Scientist: The target is Sigma-70 region 2 from Streptococcus: MSANRDDYYKKEYERIVNRFIWNISIYGSMSDCYDACYQEAVDEIEKLYEKAYGSEDITSGLRNWALNTIKRYYLMNKKKVSEWVS

The starting antibody Fv is: VH: QVQLQQSGPRLVRPSQTLSLTCAISGDSVSNTNVVWSWIRQSPSRGLEWLGRTHYRSGWHNDYAVSVKSRITVNPDTSRNQFTLQLNSVTPEDTALYYCARFPMYGKDGPAPFEYWGQGTLVTVSS VL: QSALTQPASVSGSPGQSITISCTGTSSDPALLLVLSWYQQHPDKAPKVLLYEVSKRASGVSSRFSGSKSGNTASLTISGLQAEDQADYHCSSVADSNGFVFGGGTKLTVL

In silico complex, binder last:
């Protein structure tokens, strides 16, 4: 029961992160999809967290991992864009 | 059906510019949902991504660090093609060159469909 | 060198299962999140087999499967056939250099 629910949320958080990483890497430095893709991923992660009613301990770590992962990758690509503009 | 047809010279002298063309049929080089890339392959370095161009609110390019001082990828909407220019070539640039189309993922999109050109062996030699 | 490391060669007999590894040179887990596998026959362009570690591209046999554990992704080919003899490449969309490829693995079917 708990393991099946953990697997479900793990897969869903990974799906959101994987889609973000692929799309932002494919666009490279394009700023409007870059920011839109990031906000969309944040929104999906927060919606998924809200669905986890009653299981916040299980999904809180996954949410934090997902948000930190997309933020790190977003900031690394934003630095790359800043270097091109300057 | 999408097809990528490559053309360009197969022999280039050191210090000159390598130029290749990838002509597109079945799609537009300005398709906002795909990225147009150049990849090369050599026995010593295997497959190497070189750079890409794509259109979304203007043209955007990104190049591999190893070649970014020497490379340009140019789209041409009137001929529906994109080109590779690699300046100041050396024998280390001898490789089999591919153009390719890589898809974007949609929110709930299907598996990506990749298309590759037929390959062009370019030799850099005196 | 590449951020992804593969063995240079592997071999197997028809009907056997074989596994080709792809190991990241850093411990960054993002490198293996969006990992693809390509098959390349002689004189042909690479063709994608798997994406996102384990998802099969359209038309790819279920004999091809993918997994990851720790910092290593694996391509497994079950029921090995003569036509599986080819080069196999892993790749990822790394943030530092765009697409990166492993060095490739030559599979020989004995």
């Amino acid at each position: 029961m708990s393991a099946n629910r953990d697997d479900y949320y793990k897969k869903e958080y990974e799906r959101i992160v994987n889609r973000f990483i692929w799309n932002i890497s494919i666009y490279g430095s394009m700023s409007d999809c870059y920011d839109a893709c990031y906000q969309e991923a944040v929104d999906e992660i927060e919606k998924l967290y809200e669905k986890a009613y009653g299981s916040e301990d299980i999904t809180s770590g996954l949410r934090n991992w997902a948000l930190n992962t997309i933020k790190r990758y977003y900031l690394m690509n934003k630095k790359k864009v800043s270097e091109w503009v300057s | 059906q999408v097809q990528l047809q490559q053309s360009g010279p197969r022999l280039v002298r050191p210090s000159q510019t390598l130029s290749l063309t990838c002509a597109i049929s079945g799609d537009s080089v300005s398709n906002t949902n795909v990225v147009w890339s150049w990849i090369r392959q050599s026995p010593s370095r295997g497959l190497e991504w070189l750079g890409r161009t794509h259109y979304r609110s203007g043209w955007h390019n990104d190049y591999a660090v190893s070649v970014k001082s020497r490379i340009t990828v140019n789209p041409d909407t009137s001929r529906n093609q994109f080109t590779l220019q690699l300046n100041s070539v050396t024998p280390e640039d001898t490789a089999l060159y591919y153009c390719a189309r890589f898809p974007m993922y949609g929110k709930d999109g299907p598996a990506p469909f990749e298309y590759w050109g037929q390959g062009t062996l370019v030799t850099v030699s005196s | 060198q590449s951020a992804l490391t593969q063995p240079a060669s592997v071999s197997g007999s028809p009907g056997q299962s074989i596994t080709i590894s792809c190991t990241g040179t850093s411990s960054d887990p993002a490198l293996l999140l969006v990992l693809s596998w390509y098959q390349q026959h002689p004189d042909k362009a690479p063709k994608v087999l798997l994406y996102e570690v384990s998802k099969r591209a359209s038309g790819v046999s279920s004999r091809f499967s993918g997994s990851k554990s720790g910092n290593t992704a694996s391509l497994t080919i079950s029921g090995l056939q003569a036509e599986d003899q080819a080069d196999y490449h892993c790749s990822s969309v790394a943030d530092s250099n765009g697409f990166v490829f492993g060095g490739g693995t030559k599979l020989t079917v004995l």

Colleague: Every structure and binding outcome here is a computed prediction, not a measurement.

Scientist: With each chain numbered sequentially, what does heavy Arg56Asp + light Asp28Glu + light Val34Ile do?

Colleague: Heavy Arg56 hydrogen-bonds to and rests against target Tyr27, light Asp28 forms a salt bridge with target Arg72, and light Val34 touches target Asn18 and Trp22. The design ranks worse than the start, which remains the running best. No reliable pose emerges. A short aspartate may fail to reach Tyr27, but the changes cannot be separated.

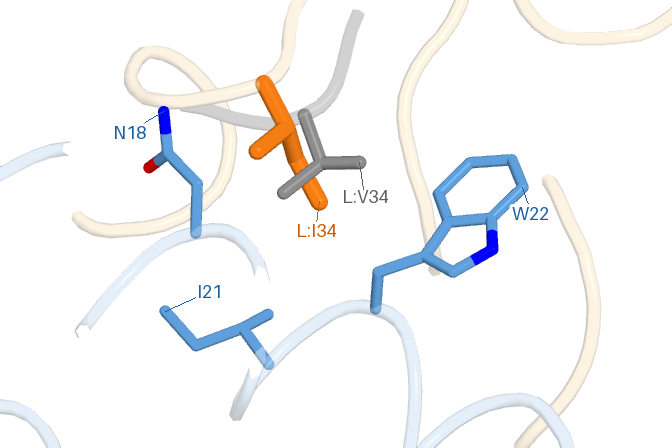
Light Val34Ile beside target Asn18, Ile21 and Trp22, with the old side chain gray, the new one orange and target residues blue. In every panel, a dashed line is a polar contact in that particular model; the discussion ignores those that don't recur across predictions.

Scientist: What about heavy Ser57Thr + heavy Gly106Ala + light Val34Ile?

Colleague: Heavy Ser57 has no steady contact, heavy Gly106 grazes target Arg19, and light Val34 meets target Asn18 and Trp22. This ranks about the same, so the start stays. Heavy Thr57 and Ala106 only brush target Met30 and Arg19, respectively, while light Ile34 trades Trp22 for target Ile21. Isoleucine seems tolerated, which points toward the other two changes in the previous design.

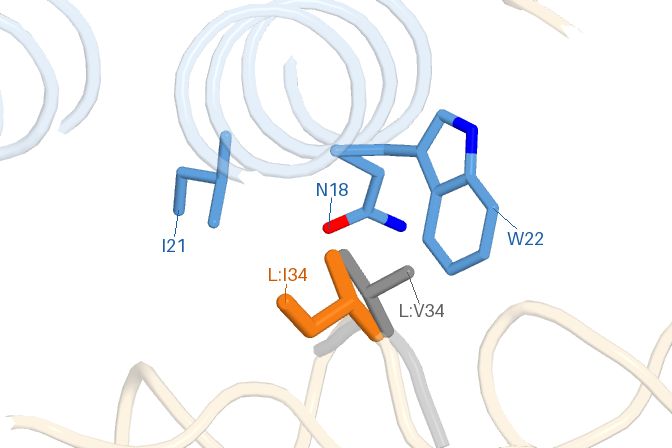
Light Val34Ile with target Asn18, Ile21 and Trp22.

Scientist: And heavy His54Val + light Val34Trp + light Val93Arg?

Colleague: Heavy His54 lies against target Tyr27 and hydrogen-bonds to its backbone. Both light valines touch target Trp22, with Val34 also on target Asn18 and Val93 on target Ser25. The design is expected to be a far weaker binder than the start, and its placement is uncertain. Two bulky replacements may crowd the space around Trp22.

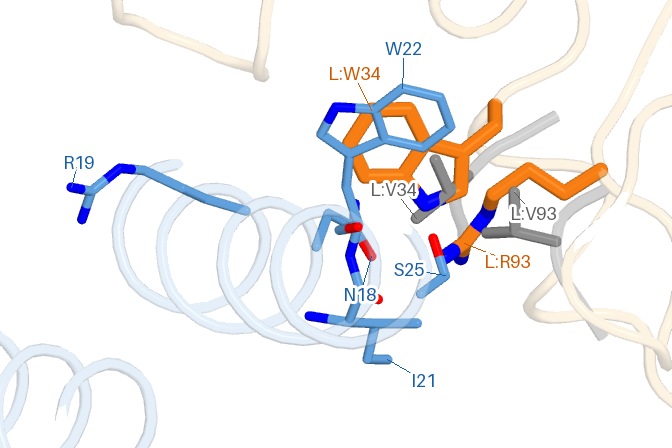
Light Val93Arg + light Val34Trp with target Asn18, Arg19, Ile21, Trp22 and Ser25.

Scientist: How does heavy Ser57Tyr + heavy Tyr105Phe + light Glu52Asp fare?

Colleague: Heavy Tyr105 rests on target Arg19 and Trp22, and its backbone hydrogen-bonds to target Asn23. Heavy Ser57 has no lasting partner, and light Glu52 just reaches target Asn18. The combination ranks worse and is dropped. Phenylalanine keeps the aromatic ring, but without a dependable pose, the cause stays open.

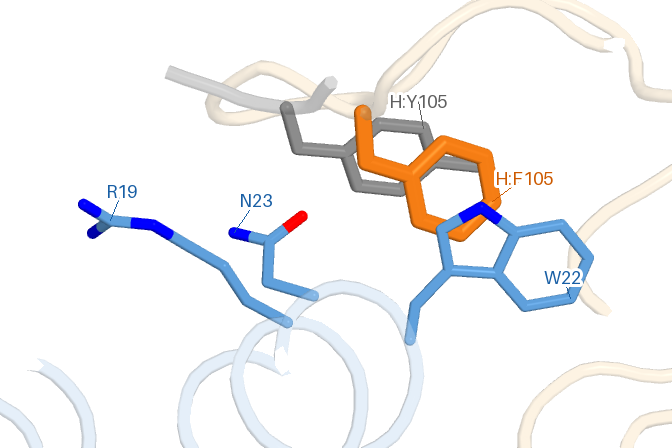
Heavy Tyr105Phe with target Arg19, Trp22 and Asn23.

Scientist: What happens with heavy Arg52Glu + heavy Met104Thr + light Leu33Ile?

Colleague: Heavy Arg52 hydrogen-bonds to the backbone of target Ser25 and Ile26 and leans on Ile26. Heavy Met104 covers target Asn23, Ile26 and Tyr27. Light Leu33 touches target Trp65, and its backbone bonds to target Asn18. These changes are expected to reduce affinity sharply and are discarded. The new contacts are unclear, but a glutamate side chain cannot donate arginine's hydrogen bonds, which may contribute.

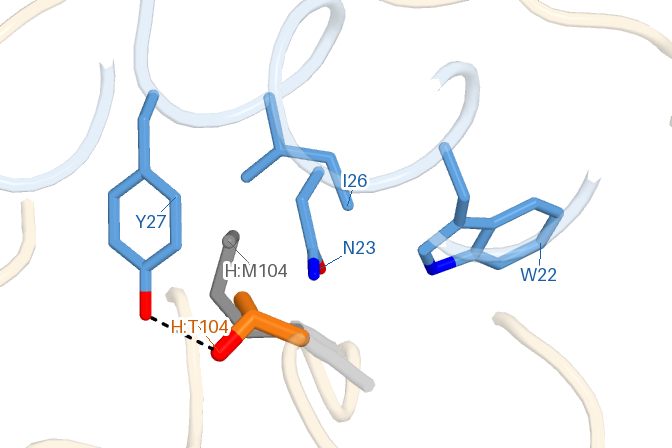
Heavy Met104Thr with target Trp22, Asn23, Ile26 and Tyr27.

Scientist: And heavy Val35Gln + heavy His60Tyr + light Glu52Asn?

Colleague: Heavy Val35 sits against target Ile26 and heavy His60 against target Met30, while light Glu52 skims target Asn18. This is expected to be a weaker binder than the start, with no trustworthy pose. One possibility is that polar glutamine suits the hydrophobic Ile26 poorly.

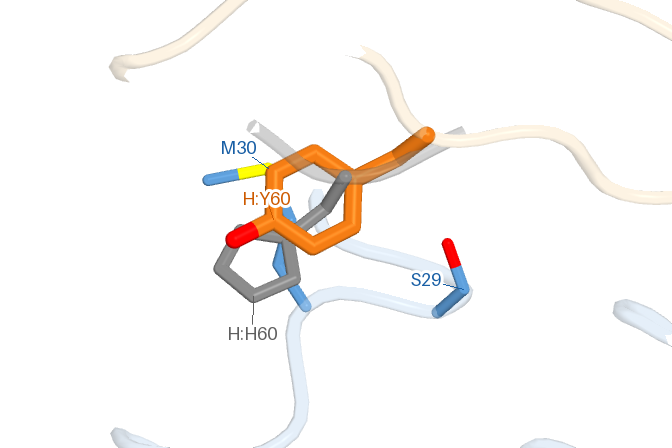
Heavy His60Tyr with target Ser29 and Met30.

Scientist: What about heavy His54Gln + light Leu31Asn + light Ser96Val?

Colleague: Heavy His54 holds target Tyr27 through packing and a hydrogen bond, while neither light residue has a steady contact. The design ranks better and becomes the running best. Light Val96 nestles against target Gly28, Asn77, Lys80 and Val81, its backbone hydrogen-bonding to Asn77. Heavy Gln54 only grazes target Ile26, light Asn31 brushes target Tyr73, and heavy Arg56 picks up target Met30. Valine's new nonpolar packing is a plausible reason, though it is not tested alone.

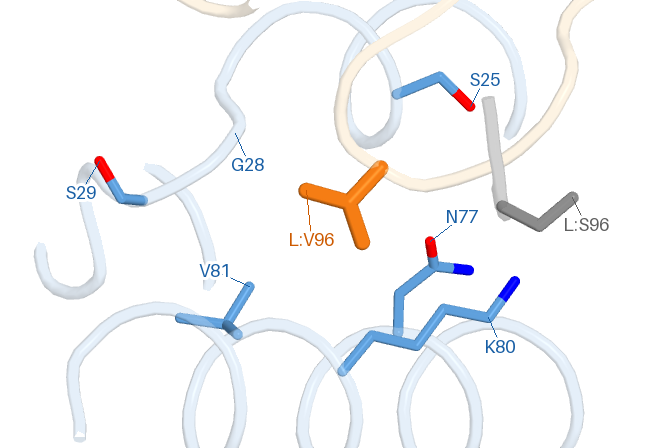
Light Ser96Val with target Ser25, Gly28, Ser29, Asn77, Lys80 and Val81, the earlier binder overlaid on this design's pose.

Scientist: What does light Val34Leu do on that background?

Colleague: Light Val34 now touches target Asn18, Ile21 and Trp22. The change is expected to reduce affinity, so valine stays. Leucine keeps those partners, but light Leu33 loses Ile21. Meanwhile light Asp28 gains a salt bridge to target Arg72, and the light Val96 backbone bonds to target Lys80, so contacts alone do not explain the result. Since isoleucine seems tolerated, the site may prefer side chains that branch close to the backbone.

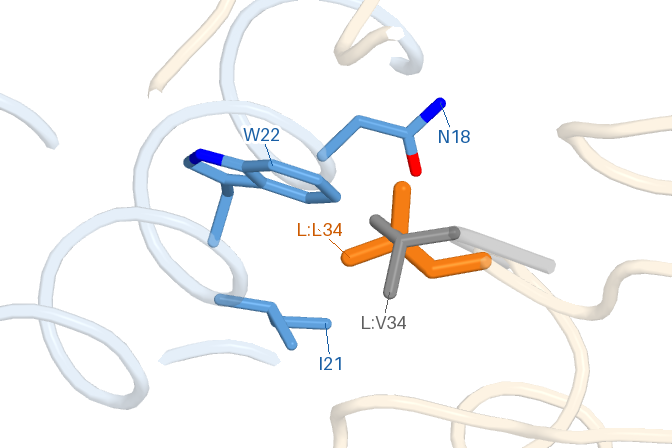
Light Val34Leu with target Asn18, Ile21 and Trp22.

Scientist: How about heavy Gly106Thr + heavy Glu114Met + light Leu35Ile?

Colleague: Only heavy Gly106 has a steady contact, a hydrogen bond from its backbone to target Arg19. This is expected to be a stronger binder, and all three changes carry forward. Heavy Thr106 merely brushes Arg19, and the other two still lack partners. Elsewhere, the heavy Thr32 backbone bonds to target Tyr27, heavy Gln54 settles against Tyr27, and heavy Arg56 exchanges target Met30 for a salt bridge with target Asp32. Light Val34 loses target Trp22. Any benefit seems indirect, perhaps through loop shape.

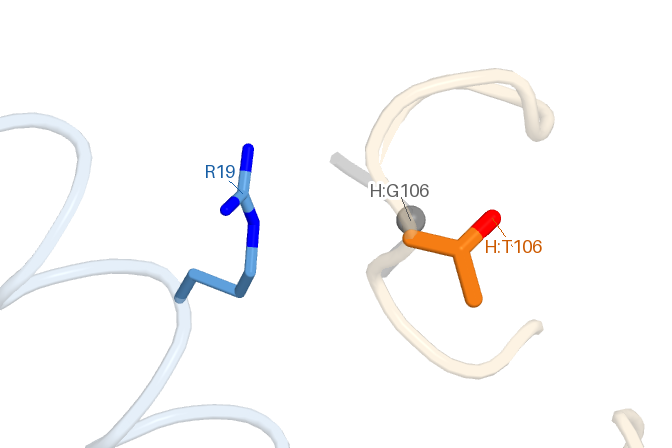
Heavy Gly106Thr with target Arg19.

Scientist: And heavy Met104Val + heavy Pro112Ala + light Val96Asn?

Colleague: Heavy Met104 lies on target Asn23 and Tyr27, heavy Pro112 on target Trp22, and light Val96 on target Gly28, Asn77 and Lys80. The design ranks far worse than the running best and cannot be placed reliably. Shrinking two nonpolar side chains and making a third polar probably costs packing.

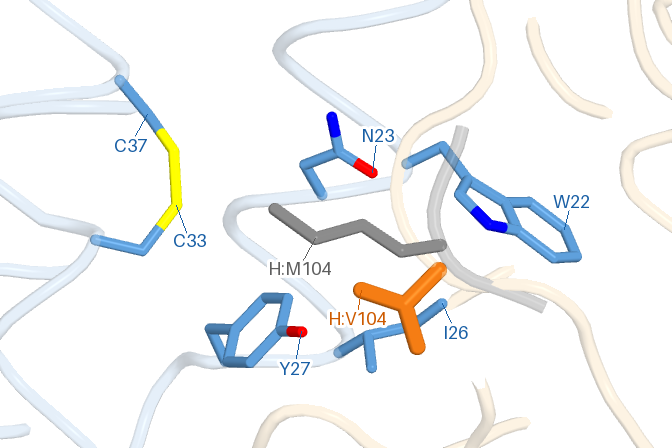
Heavy Met104Val overlaid on the earlier design's pose, with target Trp22, Asn23, Ile26, Tyr27, Cys33 and Cys37.

Scientist: What comes of heavy Pro103Val + light Asp28Leu + light Val93Thr?

Colleague: The heavy Pro103 backbone hydrogen-bonds to target Trp22, light Asp28 now bonds to target Tyr73, and light Val93 touches target Trp22 and Ser25. This is expected to reduce affinity greatly and is set aside. The pose is uncertain. Losing proline may loosen the loop, and threonine's hydroxyl may sit poorly against Trp22.

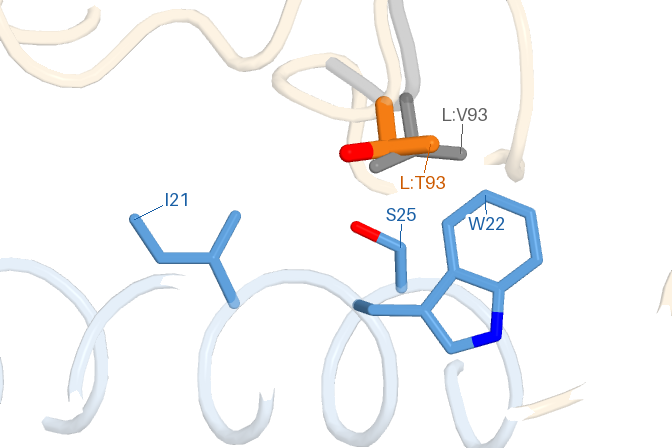
Light Val93Thr with target Ile21, Trp22 and Ser25.

Scientist: What about light Asp95Gly?

Colleague: Light Asp95 rests against target Lys80 and forms a salt bridge with it. The change is expected to enhance affinity greatly, giving a new running best. The light Gly95 backbone hydrogen-bonds to target Ser25. Heavy Gln54 and Asp62 gain bonds to the backbone of target Ile26 and Ser29, respectively, and heavy Lys68 reaches target Trp84. Heavy Arg52 loses its bond to Ile26, and heavy Thr32 and Gln54 give up their contacts with target Tyr27. Glycine's small size and flexibility probably allow a fit worth more than the salt bridge.

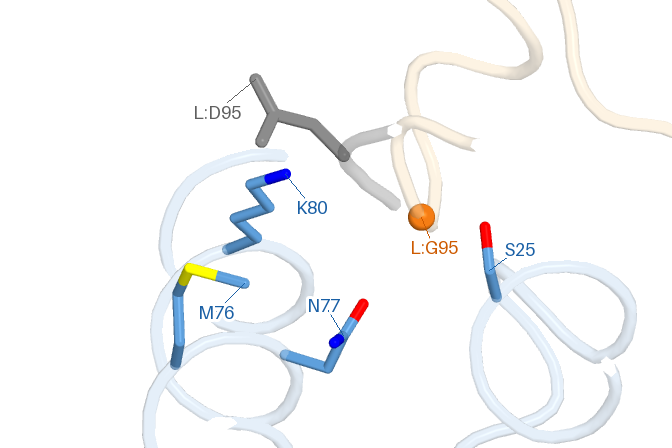
Light Asp95Gly with target Ser25, Met76, Asn77 and Lys80.

Scientist: How does light Ala30Val + light Val93Ile + light Val96Asp compare?

Colleague: Light Ala30 touches target Tyr73, light Val93 meets target Trp22 and Ser25, and light Val96 lies against target Gly28, Ser29, Lys80 and Trp84. The design is expected to be a much weaker binder and is not kept. No pose is dependable, but the larger residues may crowd their sites, and burying aspartate could be costly even near Lys80.

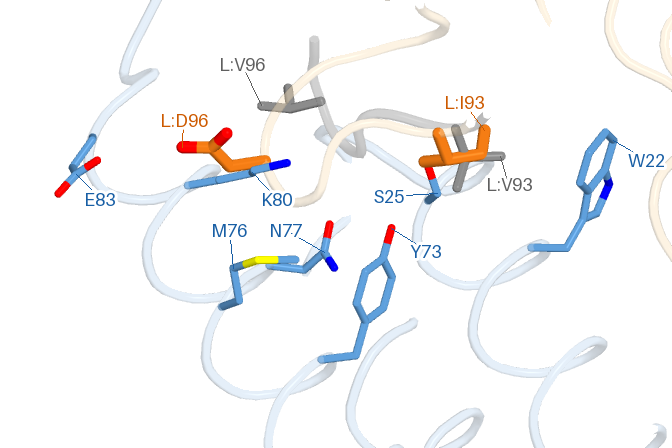
Light Val96Asp + light Val93Ile overlaid on the earlier design's pose, with target Trp22, Ser25, Tyr73, Met76, Asn77, Lys80 and Glu83.

Scientist: And heavy Pro112Gly + light Gly95Asp + light Val96Ser?

Colleague: Heavy Pro112 leans on target Trp22, light Gly95 bonds to target Ser25, and light Val96 occupies the same patch by target Lys80 and Trp84. This ranks far worse, leaving the running best in place, and its contacts are unresolved. Restoring two starting light residues probably undoes earlier gains, though removing the proline ring may also matter.

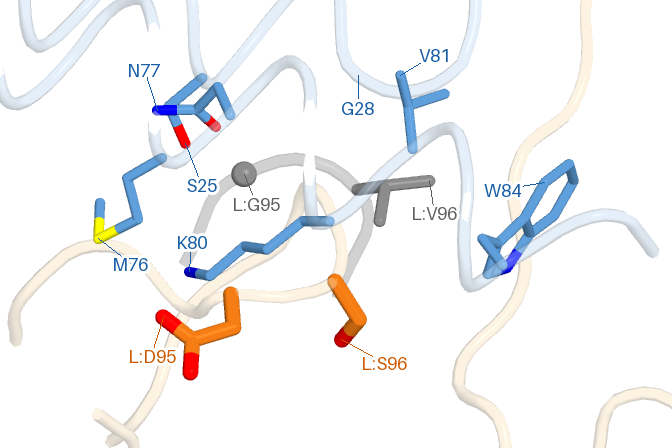
Light Val96Ser + light Gly95Asp overlaid on the earlier design's pose, with target Ser25, Gly28, Met76, Asn77, Lys80, Val81 and Trp84.

Scientist: What does heavy Met104Arg do?

Colleague: Heavy Met104 spans target Asn23, Ile26 and Tyr27. Affinity is expected to stay about the same, so methionine remains. Arginine packs only against Ile26, while heavy Arg52 regains its bond to that residue's backbone and the heavy Tyr63 backbone bonds to target Trp84. Arginine's long hydrocarbon stem may partly replace methionine. Shorter threonine and valine may not, although both appear only alongside other changes.

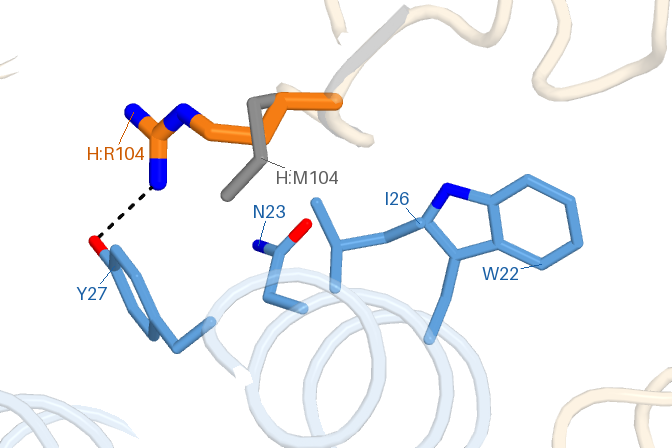
Heavy Met104Arg with target Trp22, Asn23, Ile26 and Tyr27.

Scientist: Which design is best overall?

Colleague: It carries heavy His54Gln + heavy Gly106Thr + heavy Glu114Met + light Leu31Asn + light Leu35Ile + light Asp95Gly + light Ser96Val. It ranks far better than the start, with a confidently predicted interface.

Its sequence is: VH: QVQLQQSGPRLVRPSQTLSLTCAISGDSVSNTNVVWSWIRQSPSRGLEWLGRTQYRSGWHNDYAVSVKSRITVNPDTSRNQFTLQLNSVTPEDTALYYCARFPMYTKDGPAPFMYWGQGTLVTVSS VL: QSALTQPASVSGSPGQSITISCTGTSSDPANLLVISWYQQHPDKAPKVLLYEVSKRASGVSSRFSGSKSGNTASLTISGLQAEDQADYHCSSVAGVNGFVFGGGTKLTVL

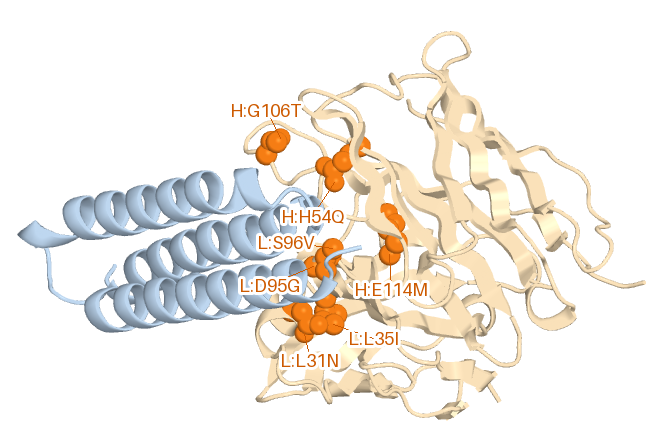
The whole final complex, with the target pale blue, the binder pale orange and side chains that differ from the start as orange spheres.

Scientist: So what does this target want from a binder?

Colleague: The predictions favor close nonpolar packing around target Trp22 and Ile26. Heavy Phe102, Tyr105 and Pro112 and light Val34, Val93 and Phe99 surround Trp22, which also bonds to the heavy Pro103 backbone. Ile26 meets heavy Val35 and a long side chain at heavy 104. Nearby, heavy Arg52, Gln54 and Asp62 supply polar groups for the target's backbone. Glycine at light 95 has the clearest support, since it is tested alone, and a compact hydrophobic residue at light 96 appears to suit the patch by target Lys80 and Trp84.

The predictions disfavor leucine at light 34 and aspartate at light 95, despite its salt bridge. Less certainly, because the changes come in groups, they argue against larger or polar residues at light 93, polar ones at light 96, short ones at heavy 104, acids at heavy 52 and 56, and replacing heavy Pro103 or Pro112.